# An antibody Fv against a DUF6172 family protein

Let us begin with an arginine. It sits on a helix of our target, a DUF6172 family protein from Pseudomonadota, where loops from both antibody chains meet it with an aromatic ring, a backbone hydrogen bond and a salt bridge.

The target: MRKNFTLISPNKQRERVLDGVKHEIRQYLRRERKRELPAGSNYWDFDCRFGLTKESAETVPLADLIDRVGAAAADGADAFYVEVLARPAVKAVHERRAAPDDEGDDEGAQG

The starting Fv: VH: QVQLVQSGAEVKKPGASVKVSCKAFGYIFTSHFAHWVRQAPGQGLEWVGWISPHDGLTNYAQKFQGRVTMTRDTSISTAYMELSRLRSDDTAVYYCARRKGLYDGLSIWGQGTMVTVSS VL: DIQMTQSPSSVSASVGDRVTIACRASESIYDYVNWYQQRPGKAPQLLIYAADNLQSGVPSRFSGSGSGTDFTLTINSLQPEDFATYYCQQGLSLPPTFGGGTKLEIK

Backbone model:
């Protein structure tokens, strides 16, 4: 996903538009995670960028992406850019010793 | 082991301030928002706010605006919540928690810090 | 804010019973409801996320269902360790909001 979002709508309250944006991002991630993994990979990881514009967007942790969208809206932003790119990856079984989160545990072995 | 460890219980008088700490272990502290949730004795759970340890961005529940300040020290992987102008109805256990990824479940909780405000 | 109305506020049940707890949102929250268990004197623990996903380490006797505004938590074959308070929470709109809780007591 490489997408500019707007919270401006003729038909919906800003908070409902924001809820819809969060839902769209989550649905995209759910679909990408269900994709068949290439041989040699055991999960889908994601490279995320977020900002008010594509040009100002910065790398952000996947686990925080939705909260950063909410924070930008709470700070008054009416538009922002979200980038979420799926990447096949490998977690070592030993390094997954706490039952890992489904999205954010790419630091896995620290726990 | 992923865990959150909070500072000890506090007893305060009305009008004072309290600052609660929450130290993170076993994960990259700057990659997850720290949430604060409180629970008055015999009552339900109430969200206070969150802080991004990455850049210090905060969001507070409207009822705490002007009385709560959330900060962090990334060098020691610690988040802080300070509540000022304490009232007796601020008596509660204050929890820090970390969200589990995209689904907004708070999967990692601190042990809680009891703050008692009595005259 | 999105209100979460939880019912019943308390339930008495015996070991082996099936218990169902309901939660209603004031606006559609799609499937973004979380369920927590809290034992006396302990922090809450996540049981269910995104309406019907079981958190790792949670026994399979727990299940969740629902979408939109109406959600349920079900405990099949109640065990002694299940006597606790249960909270629903919407995880979509700021501020996150919790139901009032359901205290599950031993009969």
């Amino acid at each position: 996903m490489r997408k500019n979002f707007t919270l401006i709508s003729p038909n919906k309250q800003r908070e409902r538009v924001l809820d819809g944006v969060k839902h769209e991002i989550r649905q995209y991630l759910r679909r990408e995670r269900k994709r068949e993994l290439p041989a040699g990979s055991n999960y889908w990881d994601f490279d995320c960028r977020f900002g008010l514009t594509k040009e100002s967007a910065e790398t952000v942790p996947l686990a925080d992406l939705i909260d950063r969208v909410g924070a930008a809206a709470a700070d008054g932003a009416d538009a922002f850019y979200v980038e979420v790119l799926a990447r096949p990856a490998v977690k070592a079984v030993h390094e997954r010793r706490a039952a890992p989160d489904d999205e954010g545990d790419d630091e896995g072995a620290q726990g | 082991q992923v865990q959150l460890v909070q500072s000890g219980a506090e007893v305060k008088k009305p009008g004072a301030s309290v600052k609660v700490s929450c130290k993170a272990f076993g994960y990259i502290f700057t990659s997850h928002f720290a949430h604060w949730v409180r629970q008055a004795p015999g009552q339900g759970l109430e969200w206070v706010g969150w802080i991004s340890p990455h850049d210090g961005l905060t969001n507070y529940a409207q009822k705490f605006q002007g009385r709560v300040t959330m900060t962090r020290d990334t060098s020691i992987s610690t988040a802080y919540m300070e509540l000022s102008r304490l009232r007796s109805d601020d008596t509660a256990v204050y929890y820090c928690a970390r969200r589990k990824g995209l689904y907004d479940g708070l999967s990692i909780w601190g042990q809680g810090t009891m703050v008692t405000v009595s005259s | 804010d999105i209100q979460m109305t939880q019912s019943p506020s308390s339930v008495s049940a015996s070991v082996g019973d099936r218990v169902t707890i309901a939660c209603r949102a004031s606006e559609s929250i799609y499937d973004y409801v979380n369920w927590y268990q809290q034992r006396p004197g302990k922090a809450p623990q996540l049981l269910i996320y995104a309406a019907d996903n079981l958190q790792s380490g949670v026994p399979s006797r727990f299940s969740g269902s629902g979408s939109g505004t109406d959600f349920t938590l079900t405990i099949n074959s109640l065990q002694p360790e299940d006597f606790a308070t249960y909270y629903c929470q919407q995880g979509l709109s700021l501020p996150p909001t919790f139901g009032g809780g359901t205290k599950l007591e031993i009969k």

That arginine is target R26. Around it lie D19, K22, H23 and R30, while another helical stretch of the target presents L62, D64, D67 and A71. Antibody residues are marked VH or VL and numbered sequentially along each chain. Each candidate is made from the best design so far, the parent, and compared with it. Every structure and binding effect here is predicted by computation, not measured.

## 1. VH L102R and VL Y30Q

We start with VH L102R and VL Y30Q, and the predicted effect is strongly negative. In the parent, VH L102 in CDR-H3 rests against target L29 and L62, and VL Y30 in CDR-L1 lies on target H23. The candidate cannot be placed reliably on the target. A charge among leucines is plausibly costly, but so is losing the ring.

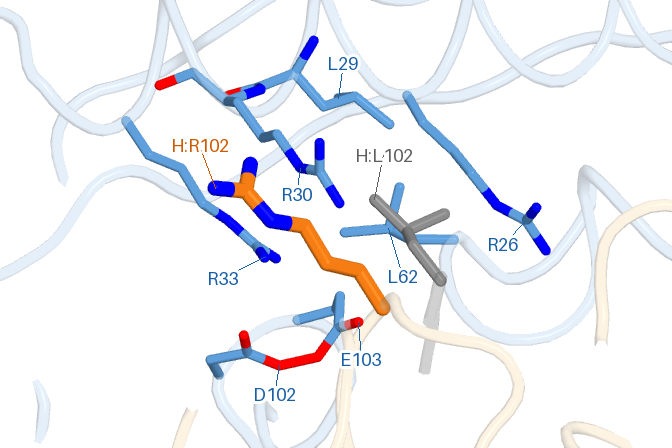
VH L102R overlaid on the parent's pose, with the old side chain gray, the new one orange and target residues, including R26, L29 and L62, blue. These views use one predicted model apiece and draw its polar contacts as dashes; only those that persist from model to model count as bonds in the text.

## 2. VH K100N and VL L92Q

With VH K100N and VL L92Q, the modelled interface deteriorates. VL L92 in CDR-L3 packs against target D19 and K22. Glutamine adds hydrogen bonds to target D19 and R26 but gives up the K22 packing, and those bonds may not repay the cost of shedding water. VH position 100 only grazes the target either way, though its lost charge could also matter.

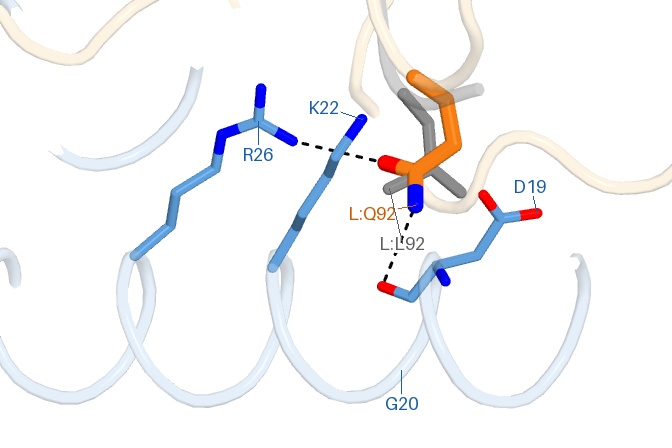
VL L92Q beside target D19, K22 and R26.

## 3. VH F33R and VH R99Y

Pairing VH F33R with VH R99Y has a negative predicted effect. The new CDR-H1 arginine forms salt bridges with target D64 and D67, where the phenylalanine packed. But tyrosine in CDR-H3 loses VH R99's salt bridge to target D67 and its hydrogen bond to the target A63 backbone, and the pose shifts. Apparently, moving the positive charge to another loop does not recreate the original fit.

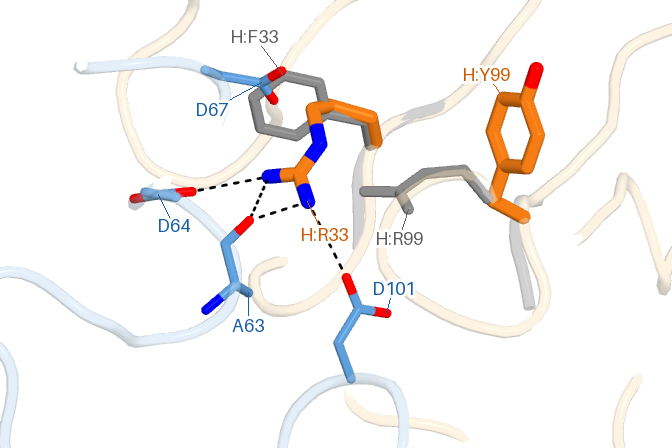
VH F33R and VH R99Y near target A63, D64 and D67, with the parent overlaid on the new pose.

## 4. VL Y32F

The single replacement VL Y32F improves the modelled interface. Removing this CDR-L1 hydroxyl costs a hydrogen bond to target H23, while the ring stays against target H23 and R26. So the ring seems to be the useful part, and the hydroxyl may cost more to bury than it returns. This candidate becomes the parent.

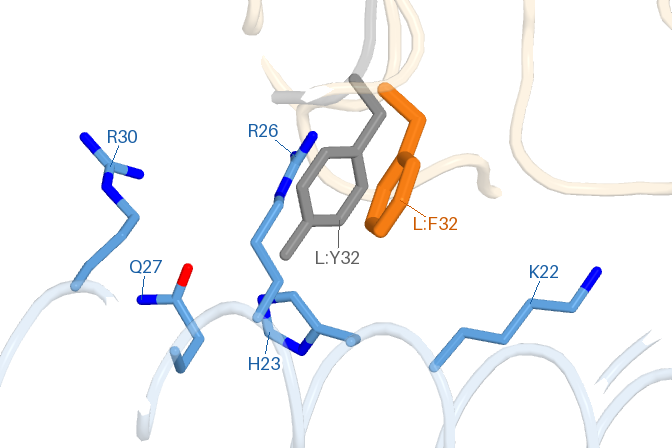
VL Y32F among target K22, H23 and R26.

## 5. VL G91D and VL L94S

For VL G91D with VL L94S, both in CDR-L3, the predicted effect is positive. The aspartate just reaches target R26, and the serine gives up a faint contact with target G70. The Fv repositions: VH H35 gains a hydrogen bond to target D67, and the VH F33 backbone one to target D64, while VH D55 loses its salt bridge to target R68. An acid near R26 makes chemical sense, but we cannot credit either replacement alone. We carry both forward.

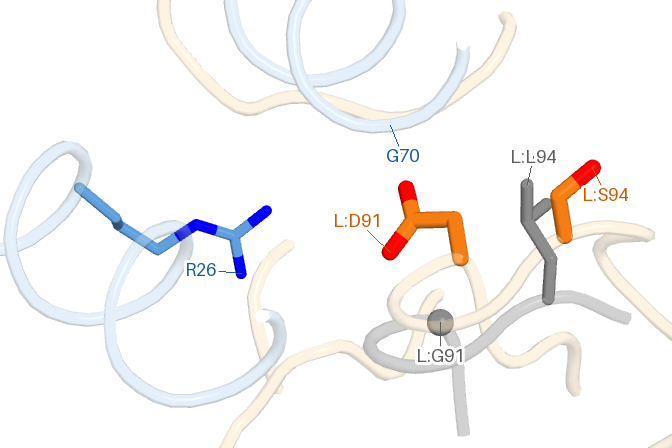
VL G91D and VL L94S with target R26 and G70.

## 6. VL F32G and VL S93Y

The modelled interface deteriorates sharply under VL F32G and VL S93Y. Glycine removes a ring that touches target K22, H23, R26 and I66, while tyrosine adds bulk where serine only brushes target K22. No dependable pose emerges, so the missing ring is a likely cause that we cannot confirm.

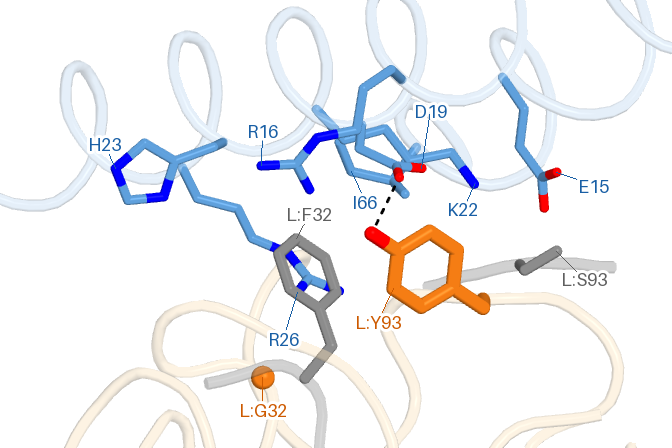
VL F32G and VL S93Y near target K22, H23, R26 and I66.

## 7. VH Y103L and VL Y49T

Together, VH Y103L and VL Y49T have a roughly neutral predicted effect. VH Y103 in CDR-H3 lies against target R26 and R30, which leucine scarcely reaches in the shifted pose. VL position 49, in the framework, has no lasting contact either way. The VH tyrosine appears replaceable here, but the parent stays.

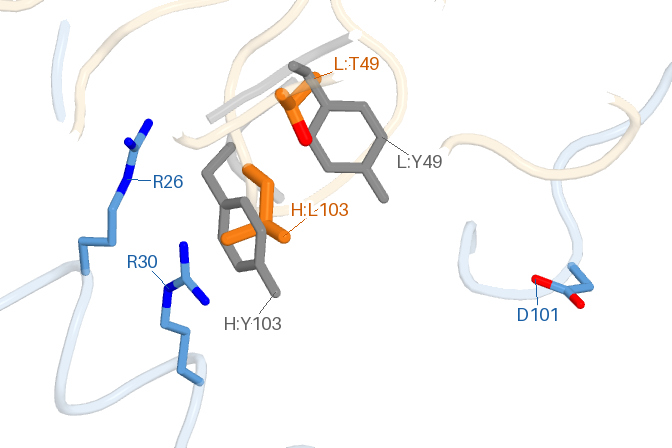
VH Y103L and VL Y49T with target R26 and R30.

## 8. VH Y103V and VL Y30D

Now take VH Y103V with VL Y30D: the predicted effect is strongly negative. We lose one ring from target R26 and R30 and another from target D19 and H23, leaving no trustworthy pose. Since leucine is tolerated at VH 103, suspicion falls on the new acid beside target D19, although valine may fit poorly too.

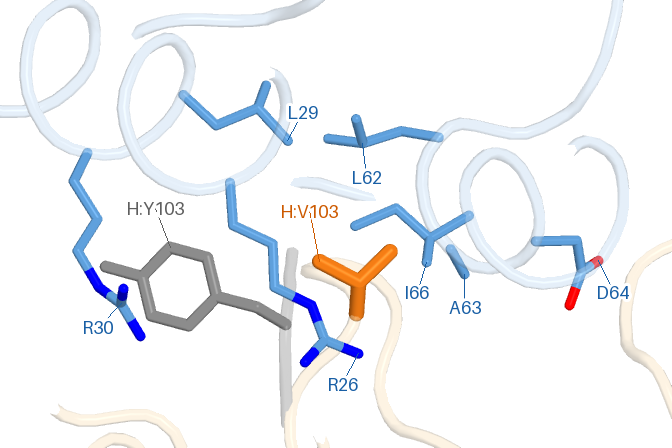
VH Y103V near target R26, L29 and R30.

## 9. VH I28T

On its own, VH I28T makes the modelled interface deteriorate. The CDR-H1 isoleucine touches target G108, whereas threonine finds no stable partner. As the pose moves, VH D55 regains its salt bridge to target R68, but VH H35 loses its hydrogen bond to target D67 and VL F32 leaves target I66. This peripheral position may influence how the whole Fv sits.

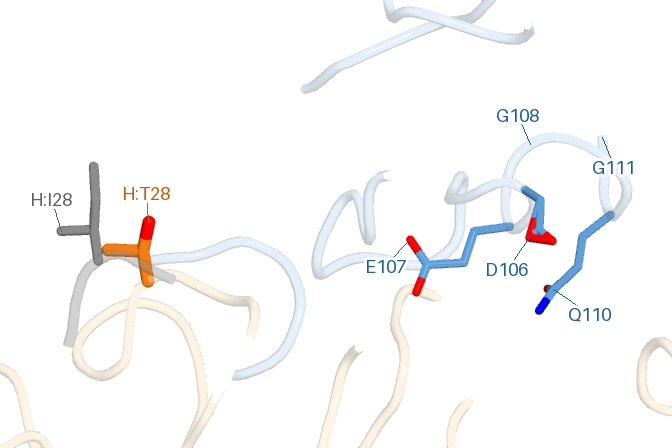
VH I28T beside target E107 and G108.

## 10. VH N59R and VL L92P

The predicted effect of VH N59R plus VL L92P is negative. Proline keeps the backbone hydrogen bond to target K22 but trades packing on target D19 for I66. The arginine in CDR-H2 merely skims target A74. Again the Fv shifts and VH H35 lets go of target D67, which may contribute.

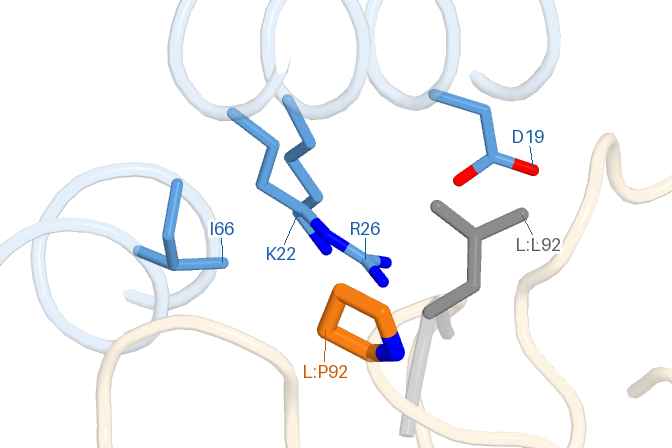
VL L92P among target D19, K22 and I66.

## 11. VH I28V

With VH I28V, the modelled interface holds about level, and we keep the parent. Valine loses the target G108 contact just as threonine does, so that contact cannot explain their different outcomes. The two are similar in shape, which suggests that staying nonpolar matters here.

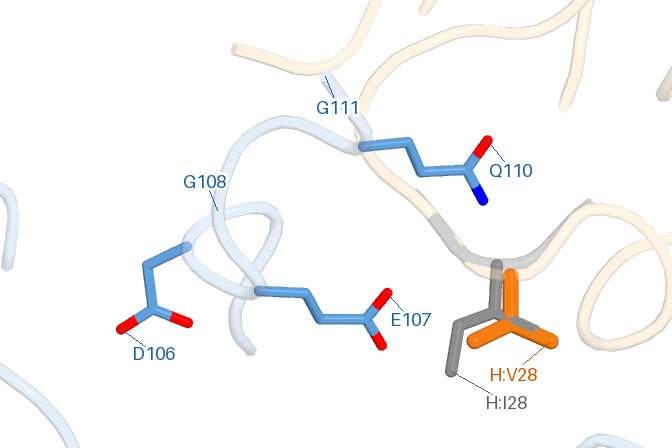
VH I28V near target E107 and G108.

## 12. VH T30M and VH N59W

Combining VH T30M and VH N59W gives a negative predicted effect. Tryptophan settles on target A71 and A74, methionine loses threonine's glancing contact with target P61, and the pose changes. The added packing looks attractive, and the contacts do not explain the result.

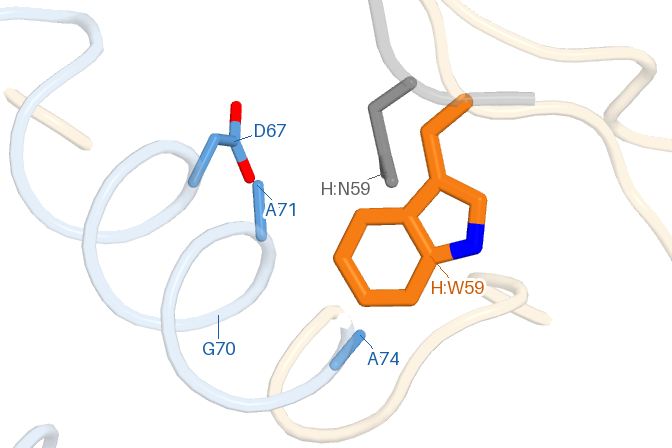
VH N59W beside target A71 and A74.

## 13. VH F29S and VH L102F

When we make VH F29S and VH L102F, the modelled interface improves. VH F102 meets the same target residues as leucine, namely L29, R33, F46 and L62, and its larger ring may fill this mostly hydrophobic patch better. VH position 29 has no persistent contact, yet in the shifted pose nearby VH H32 gains packing on target P61 and D64 and a hydrogen bond to D64. Either replacement could be helping, and both enter the parent.

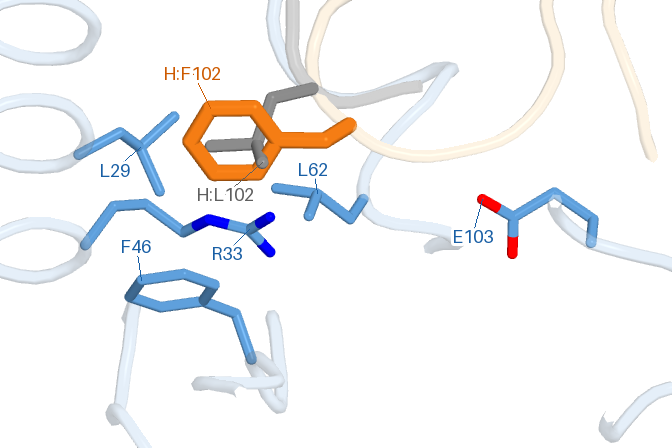
VH L102F among target L29, R33, F46 and L62.

## 14. VL Q55H and VL S93N

VL Q55H and VL S93N leave the modelled interface essentially as good as before. Asparagine turns a marginal contact with target D19 into a hydrogen bond, while VL position 55 in CDR-L2 remains unengaged. Perhaps the new bond only replaces one with water. Neither replacement is kept.

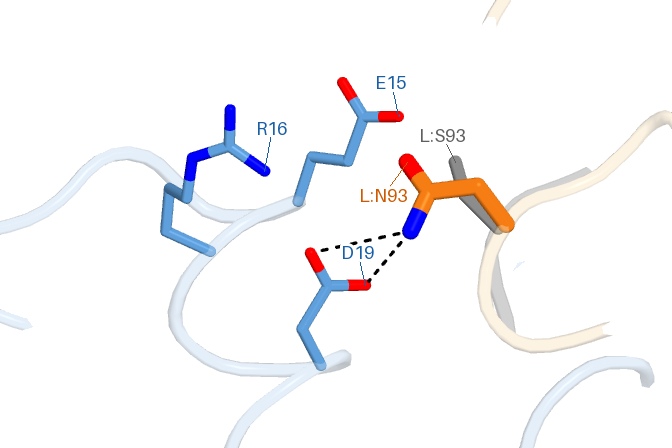
VL S93N near target R16 and D19.

## 15. VL L92H

VL L92H alone has a strongly negative predicted effect. Histidine still touches target D19 but loses both the packing and the backbone hydrogen bond to target K22. The Fv moves, and VL D31 loses its packing and backbone hydrogen bond to target R26. A new salt bridge from VL D91 to that arginine does not compensate. Leucine's shape seems to help seat the VL loops on this helix.

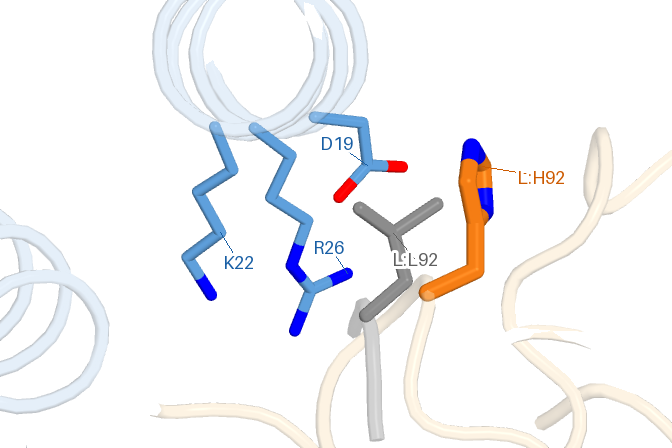
VL L92H with target D19, K22 and R26.

## 16. VH R99K and VL Y30S

Under VH R99K and VL Y30S, the modelled interface deteriorates. Lysine preserves the packing on target A63 and D67 and the salt bridge to D67. Serine hydrogen-bonds to target H23 but no longer covers target D19, and in the altered pose VL D31 loses its backbone hydrogen bond to target R26. That points toward the lost tyrosine without clearing the lysine.

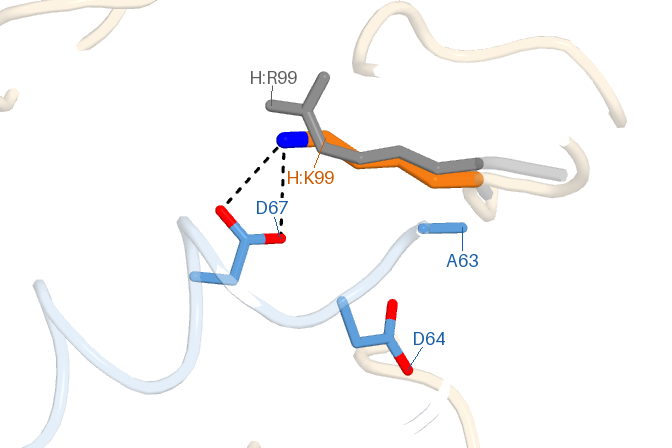
VH R99K beside target A63, D64 and D67.

## 17. VH Y27T and VH H32K

For the CDR-H1 pair VH Y27T and VH H32K, the predicted effect is negative. Threonine gives up the tyrosine's contact with target E107. Lysine stays against target D64 as the pose shifts, but loses histidine's hydrogen bond there and its packing on target P61. No salt bridge forms, so an opposite charge nearby seems insufficient without the right geometry.

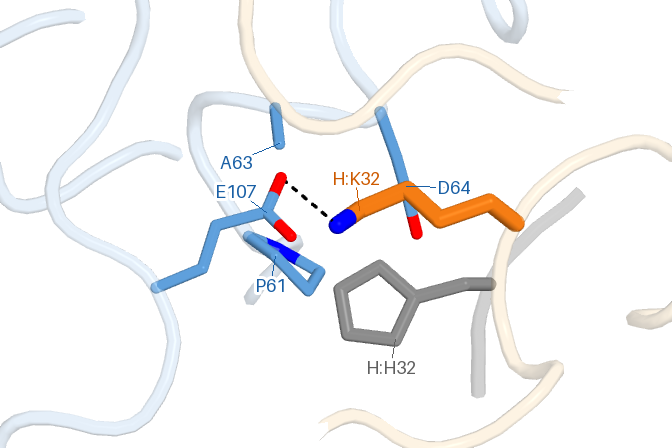
VH H32K near target P61 and D64.

## What this target wants from a binder

The best design is candidate 13, which carries VH F29S and L102F with VL Y32F, G91D and L94S. Its interface is confidently modelled, and it is predicted to be far better than the start.

Its sequence: VH: QVQLVQSGAEVKKPGASVKVSCKAFGYISTSHFAHWVRQAPGQGLEWVGWISPHDGLTNYAQKFQGRVTMTRDTSISTAYMELSRLRSDDTAVYYCARRKGFYDGLSIWGQGTMVTVSS VL: DIQMTQSPSSVSASVGDRVTIACRASESIYDFVNWYQQRPGKAPQLLIYAADNLQSGVPSRFSGSGSGTDFTLTINSLQPEDFATYYCQQDLSSPPTFGGGTKLEIK

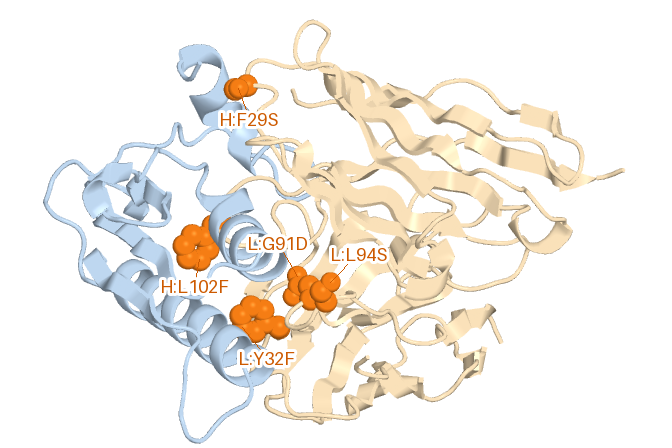
The final complex, with the target pale blue, the Fv pale orange and side chains that differ from the start as orange spheres.

Along the target helix bearing R26, the predictions favor close packing: phenylalanine at VL 32, leucine at VL 92 and, judging from paired replacements, tyrosine at VL 30. The acids VL D31 and VL D52 meet that helix's arginines. The target patch of L29, F46 and L62 appears to suit a large hydrophobic residue at VH 102.

Around target D64 and D67, the favored design uses the ring of VH F33, hydrogen bonds from VH H32 and VH H35, and a positive charge at VH 99. At the edge, VH 28 does better as isoleucine or valine than as threonine.

The predictions argue most directly against histidine at VL 92. Paired replacements also caution against glutamine or proline there, arginine at VH 102, and removing the rings at VL 30 or VL 32. Above all, they favor keeping snug packing over trading it for extra polar contacts.